# Minibinder substitutions against a putative pre-16S rRNA nuclease from Anaerofustis

Target sequence: MKKRILALDYGDSRIGVAVSDALHITAQGICVIKRTKNIEEDIEKIKKYIKEYDTGLVILGHPLNLSGERGTRALVTEEFCDILKEKIDIPVELWDERLSTKEAERALEAGGVNWRKKREVIDMMAAQIILSSYLDYNNNLGGF

Starting binder: PDRDERILRLLIRMRKEAAAKRNNAQFQAYILEDDDSGDAVVLRAIYLGIYDGMTALHDRLSEAIVYYMPRVAANRARRAAQ

Predicted starting complex, target first:
């Protein structure tokens, strides 16, 4: 069984988190980390999930503009990626997430609506979509 | 592809479908968690049931995939040696 892959959707106030299975076939959203003023505290929470899920790789969503250009959010995420790489001892890779939030919003169906909980689900689902996209791409390269 | 490979591809597809249904049920149950209306309580119970069922199916499909993966690899190695 392989070490798992953890995906992060790094937003302005929240970080969506998803994890792969040990076969690297499926993704599951697991939590939302509420960001603090202290980036070290946020990274310690990420390190806790890395250890809990026996993680060998972190995928960080790269929020390019729809045109593929690097906007303000992409630059902020790249800075976070650099800091995260310094603080953890496993690889961190950026992965294109241009449509992940819109896809998550479309996938959410009507049902009891708590807008705060719905937003957390959207963030978790976006991280799951990022990770699923990565897994599908690599599995296509791996011959499945 | 041989018969074992066709079975393995089907198992992988079914496992992805089970995971998708499991994940959706998890999210829907989470949205409903604090809603005490009778309808929400019933609907959440249904989603938790779906979650449990799809998790069990996902796990059984994983066991089957582990069984078929080495068989497919061995079959491919034999064909490459011919």
């Amino acid at each position: 069984m392989k070490k798992r892959i953890l995906a992060l959707d790094y937003g302005d106030s929240r970080i969506g988190v998803a994890v792969s299975d040990a076969l690297h076939i499926t993704a599951q959203g697991i939590c939302v980390i509420k960001r603090t003023k202290n980036i070290e505290e946020d990274i310690e929470k990420i390190k806790k999930y890395i250890k809990e899920y026996d993680t060998g790789l972190v995928i960080l969503g790269h929020p390019l503009n729809l045109s593929g250009e690097r906007g303000t959010r992409a630059l902020v995420t790249e800075e976070f990626c650099d800091i995260l790489k310094e603080k953890i001892d496993i690889p961190v890779e950026l992965w294109d997430e241009r449509l992940s939030t819109k896809e998550a919003e479309r996938a959410l169906e009507a049902g009891g609506v708590n807008w705060r909980k719905k937003r957390e689900v959207i963030d978790m689902m976006a991280a799951q979509i990022i990770l699923s996209s990565y897994l599908d791409y690599n599995n296509n390269l791996g011959g499945f | 592809p041989d018969r074992d490979e066709r079975i393995l591809r089907l198992l992988i597809r079914m496992r992805k479908e089970a995971a998708a249904k499991r994940n959706n049920a998890q999210f829907q149950a989470y949205i409903l968690e604090d809603d005490d209306s009778g309808d929400a309580v019933v609907l959440r119970a249904i989603y938790l049931g779906i979650y449990d069922g799809m998790t069990a199916l996902h796990d059984r499909l994983s066991e089957a995939i582990v069984y078929y993966m080495p068989r497919v690899a061995a079959n491919r190695a034999r064909r490459a040696a011919q």

All structures and binding effects described here were computed, and none is an experimental result.

## Helix 1 at the target's strand and helical face

K16N+F27Y came out ahead of the starting design in the prediction. The start had no reliable placement on the target, whereas this mutant settled into one. In binder helix 1, Y27 packed against target V121 and M125 and hydrogen-bonded to Q128 and the G29 backbone, while N16 only grazed target I25 and T26. Tyrosine's hydroxyl plausibly suited this mixed polar and hydrophobic site, though neither substitution was tested alone. The pair became the incumbent.

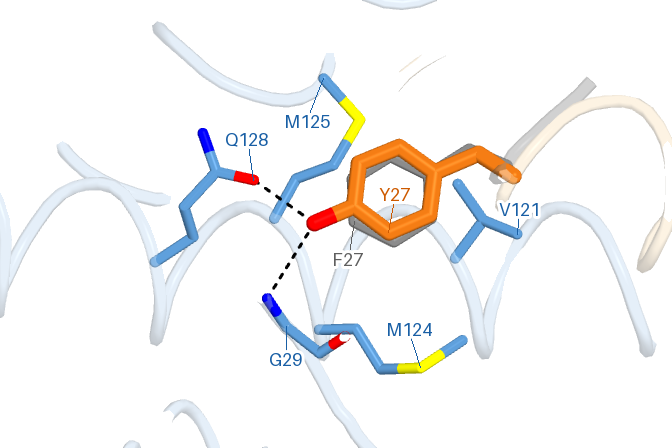
F27Y, with the old side chain gray, the new one orange, and target G29, V121, M124, M125 and Q128 blue. The close-ups each come from a single predicted structure, whose polar contacts are dashed; the text follows the consensus of the predictions, so the two can differ.

L8V+N23H+R76D was predicted to destabilize the complex severely, leaving no dependable pose. Binder N23 had hydrogen-bonded to target Q128 and the A27 backbone, an arrangement a bulkier histidine might not reproduce. Binder L8 had packed on target F144 and R76 had brushed it, so any of the three could have contributed.

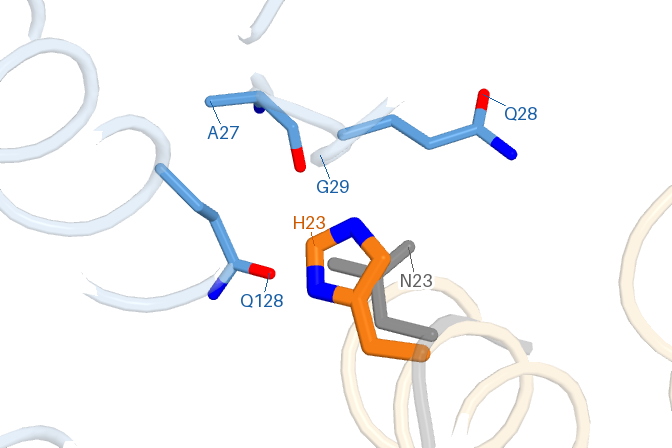
N23H overlaid on the incumbent's pose, with target A27, Q28, G29 and Q128.

With E5A+R15E+N23D, predicted affinity decreased sharply and the placement became uncertain. Binder R15 had formed a salt bridge with target D21, which glutamate would tend to repel. Aspartate at binder position 23 also lacked the amide that can donate hydrogen bonds, while E5 had scarcely reached target F144.

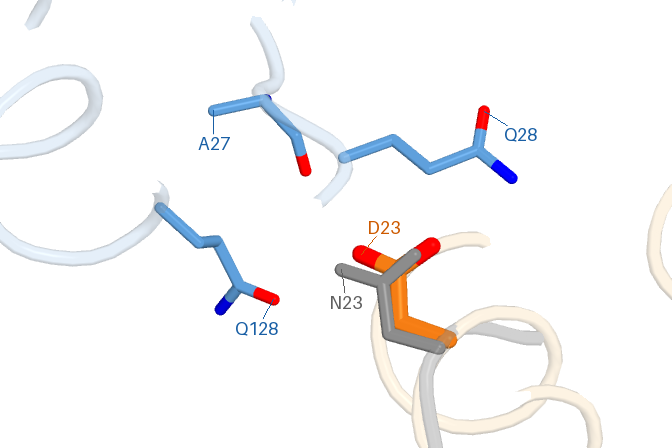
N23D overlaid on the incumbent's pose, with target A27, Q28 and Q128.

The calculation strongly disfavored R22A+I31F+Y51L and could not place it convincingly. Binder R22 had packed on target Q28, and Y51 in helix 2 had hydrogen-bonded to it. Binder I31 had rested among target L108, K118 and V121, where an aromatic ring may have been too large.

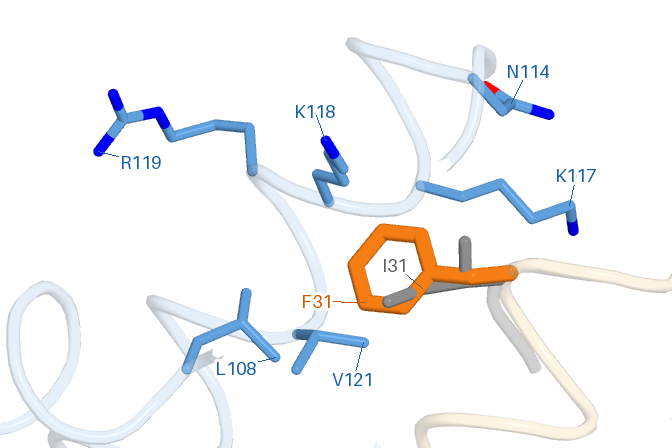
I31F overlaid on the incumbent's pose, with target L108, K117, K118 and V121 among its neighbors.

Y30R was predicted to impair binding greatly, with no stable placement. Binder Y30 had lain across target K117, E120, V121 and M124 and hydrogen-bonded to E120. This incumbent may have depended on the ring's broad packing, even with an acidic partner nearby for arginine.

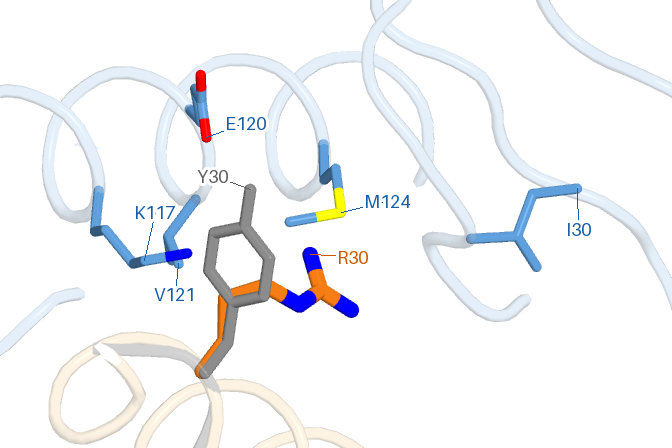
Y30R overlaid on the incumbent's pose, with target I30, K117, E120, V121 and M124.

N16D+S62A came out far behind in the prediction and lost the pose. Binder N16 had only skimmed target I25 and T26, as S62 had target L23. A negative charge beside hydrophobic I25 may have been costly, but such light contacts explained little.

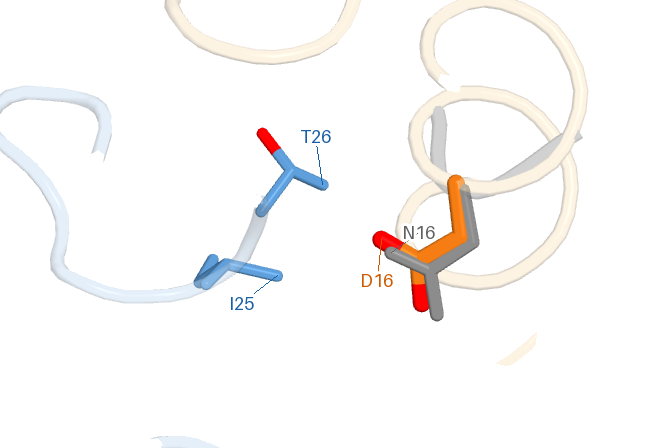
N16D overlaid on the incumbent's pose, with target I25 and T26.

Predicted affinity fell steeply for Y27N+A40S+A81R, which had no credible pose. Binder A40 and A81 had made no steady target contacts, so suspicion fell on position 27. Asparagine was probably too short to cover target V121 and M125 while also reaching G29 and Q128.

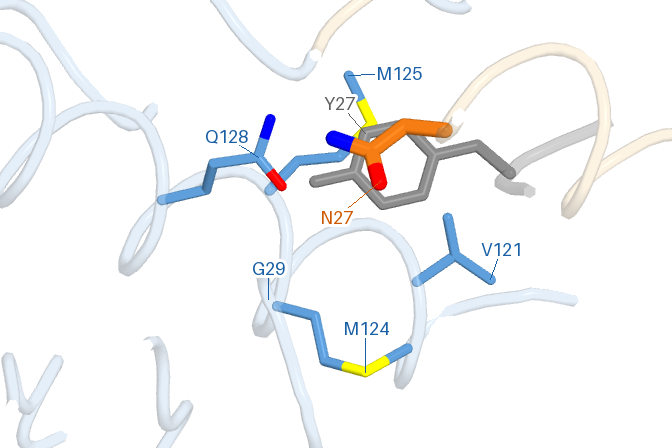
Y27N with target G29, V121, M124, M125 and Q128.

## The edges of the interface and helix 2

Q28K+E33A+R76F was heavily disfavored by the calculation, and its placement was unresolved. It removed the salt bridge from binder E33 to target K117 and added a positive charge near that basic region. Binder Q28 and R76 had only brushed target L108 and the G143/F144 terminus, respectively.

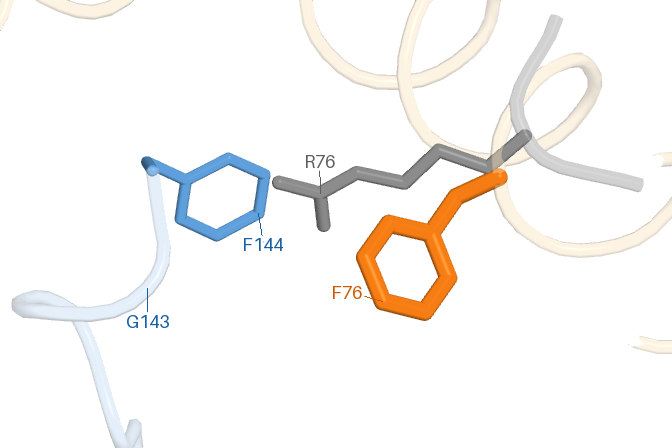
R76F overlaid on the incumbent's pose, with target G143 and F144.

A19L was predicted to destabilize the complex markedly, and the pose dissolved. Binder A19 had packed directly on target T26. A branched leucine may not have fitted that close approach between helix and strand.

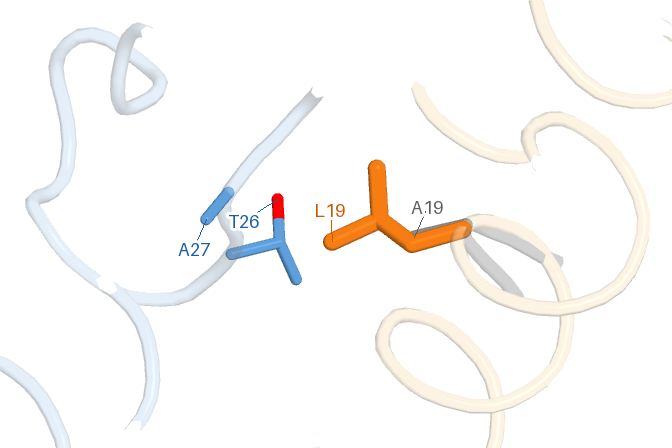
A19L overlaid on the incumbent's pose, with target T26 and A27.

Q28R came out behind in the prediction, by a smaller margin, and also lacked a reliable pose. Binder Q28 had made only glancing contact with target L108, which left the loss unexplained.

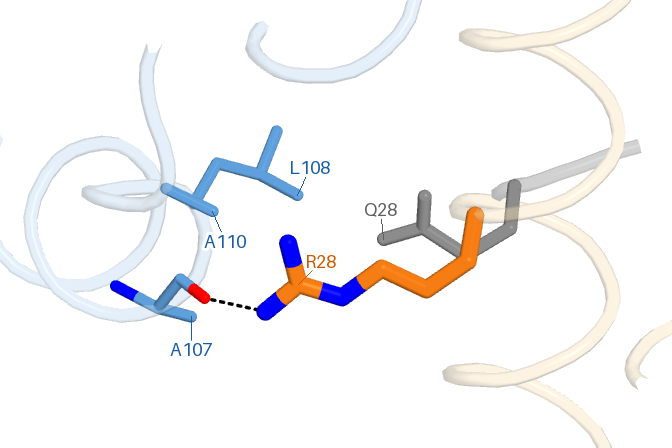
Binder Q28R with target A107, L108 and A110.

For I31W+D34E+H58Q, predicted affinity decreased greatly and no firm placement emerged. Tryptophan, like phenylalanine earlier, may have crowded the site formed by target L108, K118 and V121. The mutant also altered binder D34, which had paired with target K117, and H58, which had hydrogen-bonded to target T26.

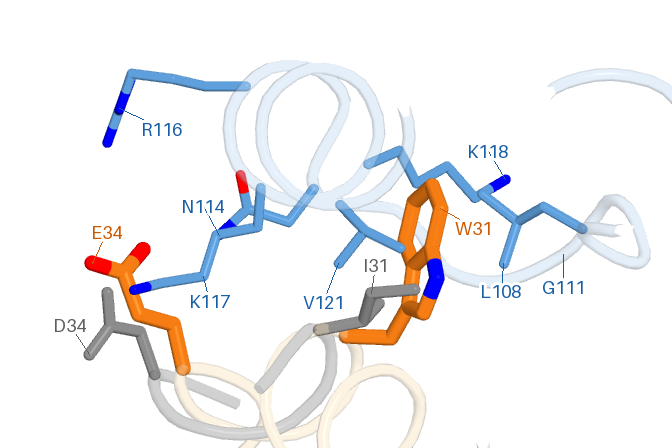
I31W and D34E overlaid on the incumbent's pose, with target L108, K117, K118 and V121 among their neighbors.

Y51F+V66A was predicted to impair binding substantially and gave no trustworthy pose. Both substitutions trimmed binder helix 2. One removed the hydroxyl of a tyrosine that had hydrogen-bonded to target Q28, and the other shortened a side chain that had packed on target L23.

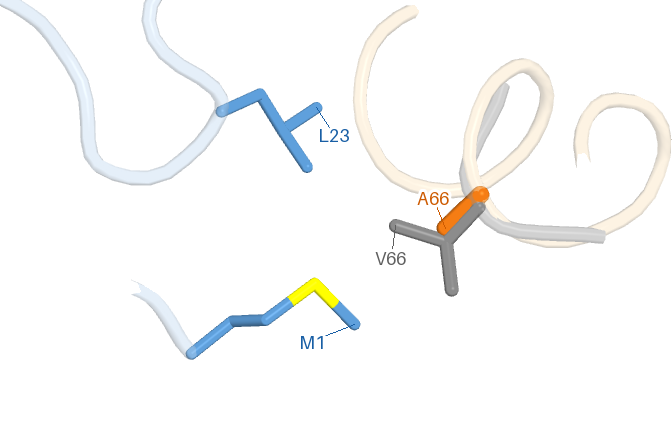
V66A overlaid on the incumbent's pose, with target M1 and L23.

## The target's C-terminus and the loop before the strand

R76M fell far behind in the prediction, without a settled pose. Binder R76 had been only lightly in touch with target G143 and F144, too little to explain the loss. Its charge may have mattered near the terminal carboxylate, consistent with the earlier aspartate and phenylalanine mutants.

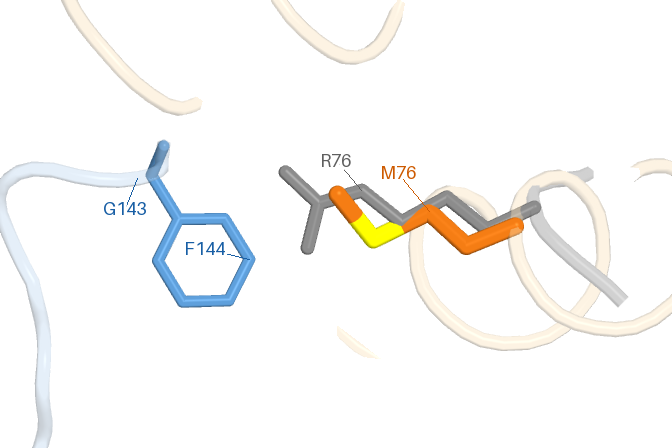
R76M overlaid on the incumbent's pose, with target G143 and F144.

I12H+H58E was strongly disfavored by the calculation and could not be positioned reliably. Binder I12 had packed on target F144, a hydrophobic contact less suited to histidine. Replacing binder H58 put its hydrogen bond to target T26 at risk as well.

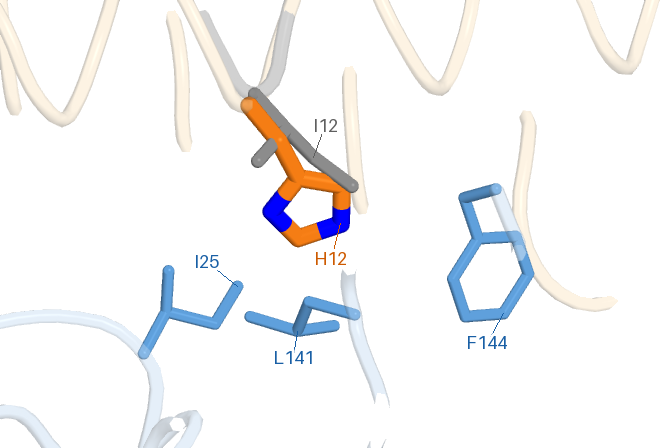
I12H overlaid on the incumbent's pose, with target I25, L141 and F144.

R15L was predicted to improve binding greatly. Binder position 15 gave up its salt bridge to target D21 and packed on I25 and T26 instead, and binder I12 also gained contact with I25. Binder R22 and N23 formed hydrogen bonds to target Q28, while three others disappeared: binder N23 to target Q128, Y27 to G29, and Y51 to Q28. Covering the hydrophobic loop apparently outweighed an ion pair. This mutant became the incumbent.

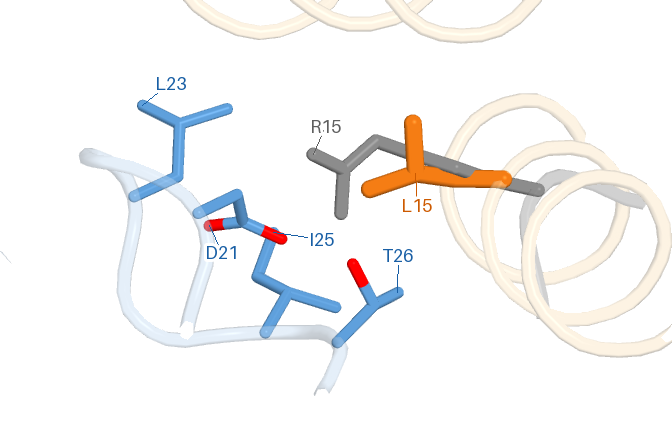
R15L with target D21, L23, I25 and T26.

## Helix 1 along the target's helical face

A19D+Y27F+D34I was predicted to destabilize the new incumbent's complex severely, although a pose remained. Binder D19 still packed on target T26, possibly at the cost of burying a charge. Binder F27 kept target M124 and M125 but lost V121, and I34 merely packed on target K117 where aspartate had formed a salt bridge.

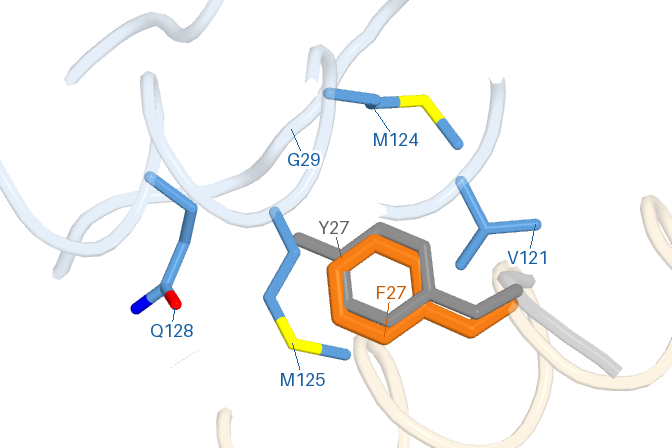
Y27F with target G29, V121, M124, M125 and Q128.

Predicted affinity decreased with L8V+A19M+Y30I. Binder V8 kept target F144, and M19 extended from target T26 over A27 and Q28, showing that a larger, flexible residue could be accommodated in this background. However, binder N23 and Q26 lost their hydrogen bonds to target Q28, perhaps displaced by the methionine. Binder I30 kept target V121 and M124 but exchanged tyrosine's hydrogen bond to E120 for a backbone bond to K118. New hydrogen bonds from binder Y27, Y51 and R76 evidently did not compensate.

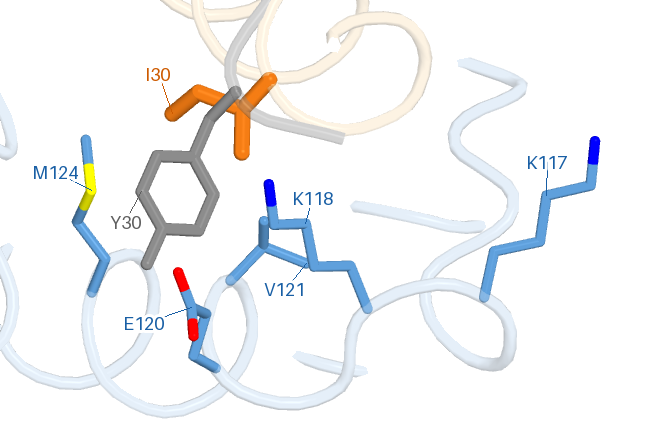
Y30I with target K117, K118, E120, V121 and M124.

P1M+N16K+Y30R was favored by the calculation. Binder K16, the starting residue restored, packed on target I25 and formed a salt bridge with D136, well beyond asparagine's light touch. Binder R30 left target E120, hydrogen-bonded to the target I30 backbone and retained M124. Binder Q26 gained packing on target M124 but lost its bond to Q28, and position 1 still made no steady contact. Y30R alone had been disfavored, so its acceptance here probably depended on L15, K16 or both. All three substitutions entered the incumbent, with none individually credited.

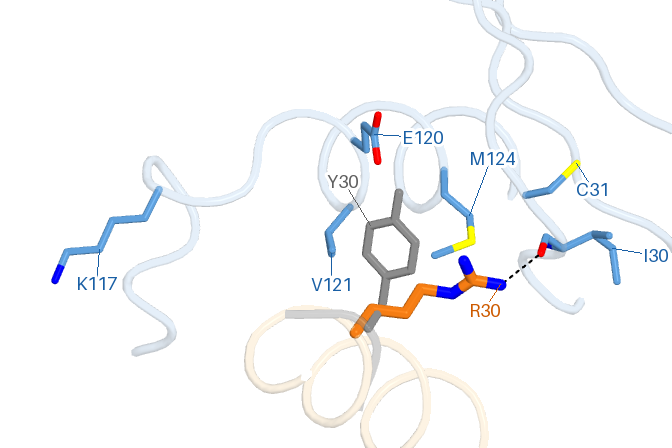
Y30R with target I30, C31, K117, E120, V121 and M124.

E33V left predicted affinity essentially unchanged. Binder E33, by now paired with target K118, gave way to a valine with no steady contact. The salt bridge from binder D34 to K118 also went, as did the packing of binder V72 on target F144. These peripheral contacts seemed to add little, and the incumbent was retained.

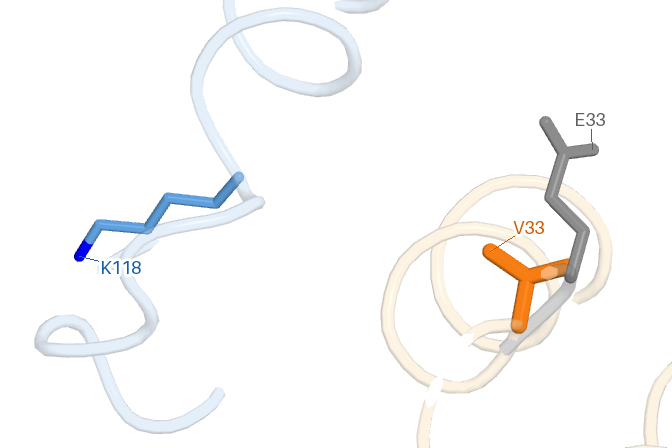
E33V with target K118.

## The whole interface

The best design carried P1M+R15L+F27Y+Y30R, with position 16 back to lysine. It came out far ahead of the start in the prediction and had a confidently modelled interface.

Final binder: MDRDERILRLLIRMLKEAAAKRNNAQYQARILEDDDSGDAVVLRAIYLGIYDGMTALHDRLSEAIVYYMPRVAANRARRAAQ

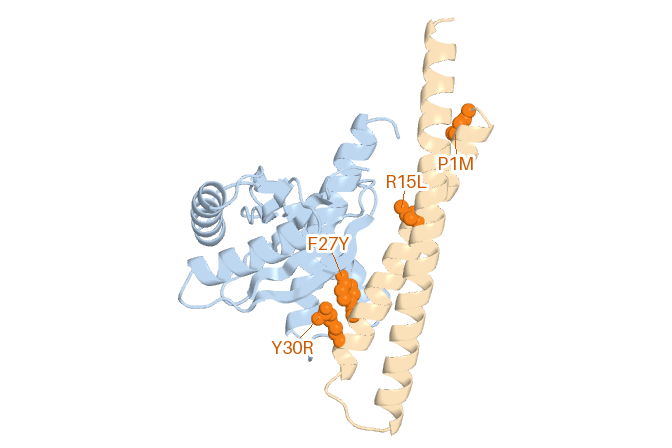
The final complex, with the target pale blue, the binder pale orange, and side chains that differ from the start as orange spheres.

The predictions favored a helix with hydrophobic side chains over target I25, T26 and F144, supplied by binder L8, I12, L15 and A19. Leucine at position 15 was the clearest single gain, and lysine at 16 combined packing on target I25 with a salt bridge to D136. Along the target's A27 to I30 strand, the favored design used hydrogen-bonding side chains at binder R22, N23, Q26 and R30. Binder Y27 and I31 covered the hydrophobic face of target V121, M124 and M125, with the tyrosine also bonding to Q128. From helix 2, binder H58 bonded to target T26, I65 packed on L23 and I25, and R76 bonded to the G143 backbone.

The calculations argued against leucine at binder position 19, arginine at 28 and methionine at 76, each tested alone on an early incumbent. Less directly, they disfavored aromatics at 31, acids at 15, 16 or 19, and replacement of N23 or Y27. Salt bridges to target K118 appeared dispensable, and arginine at binder position 30 was favored only in combination with other substitutions.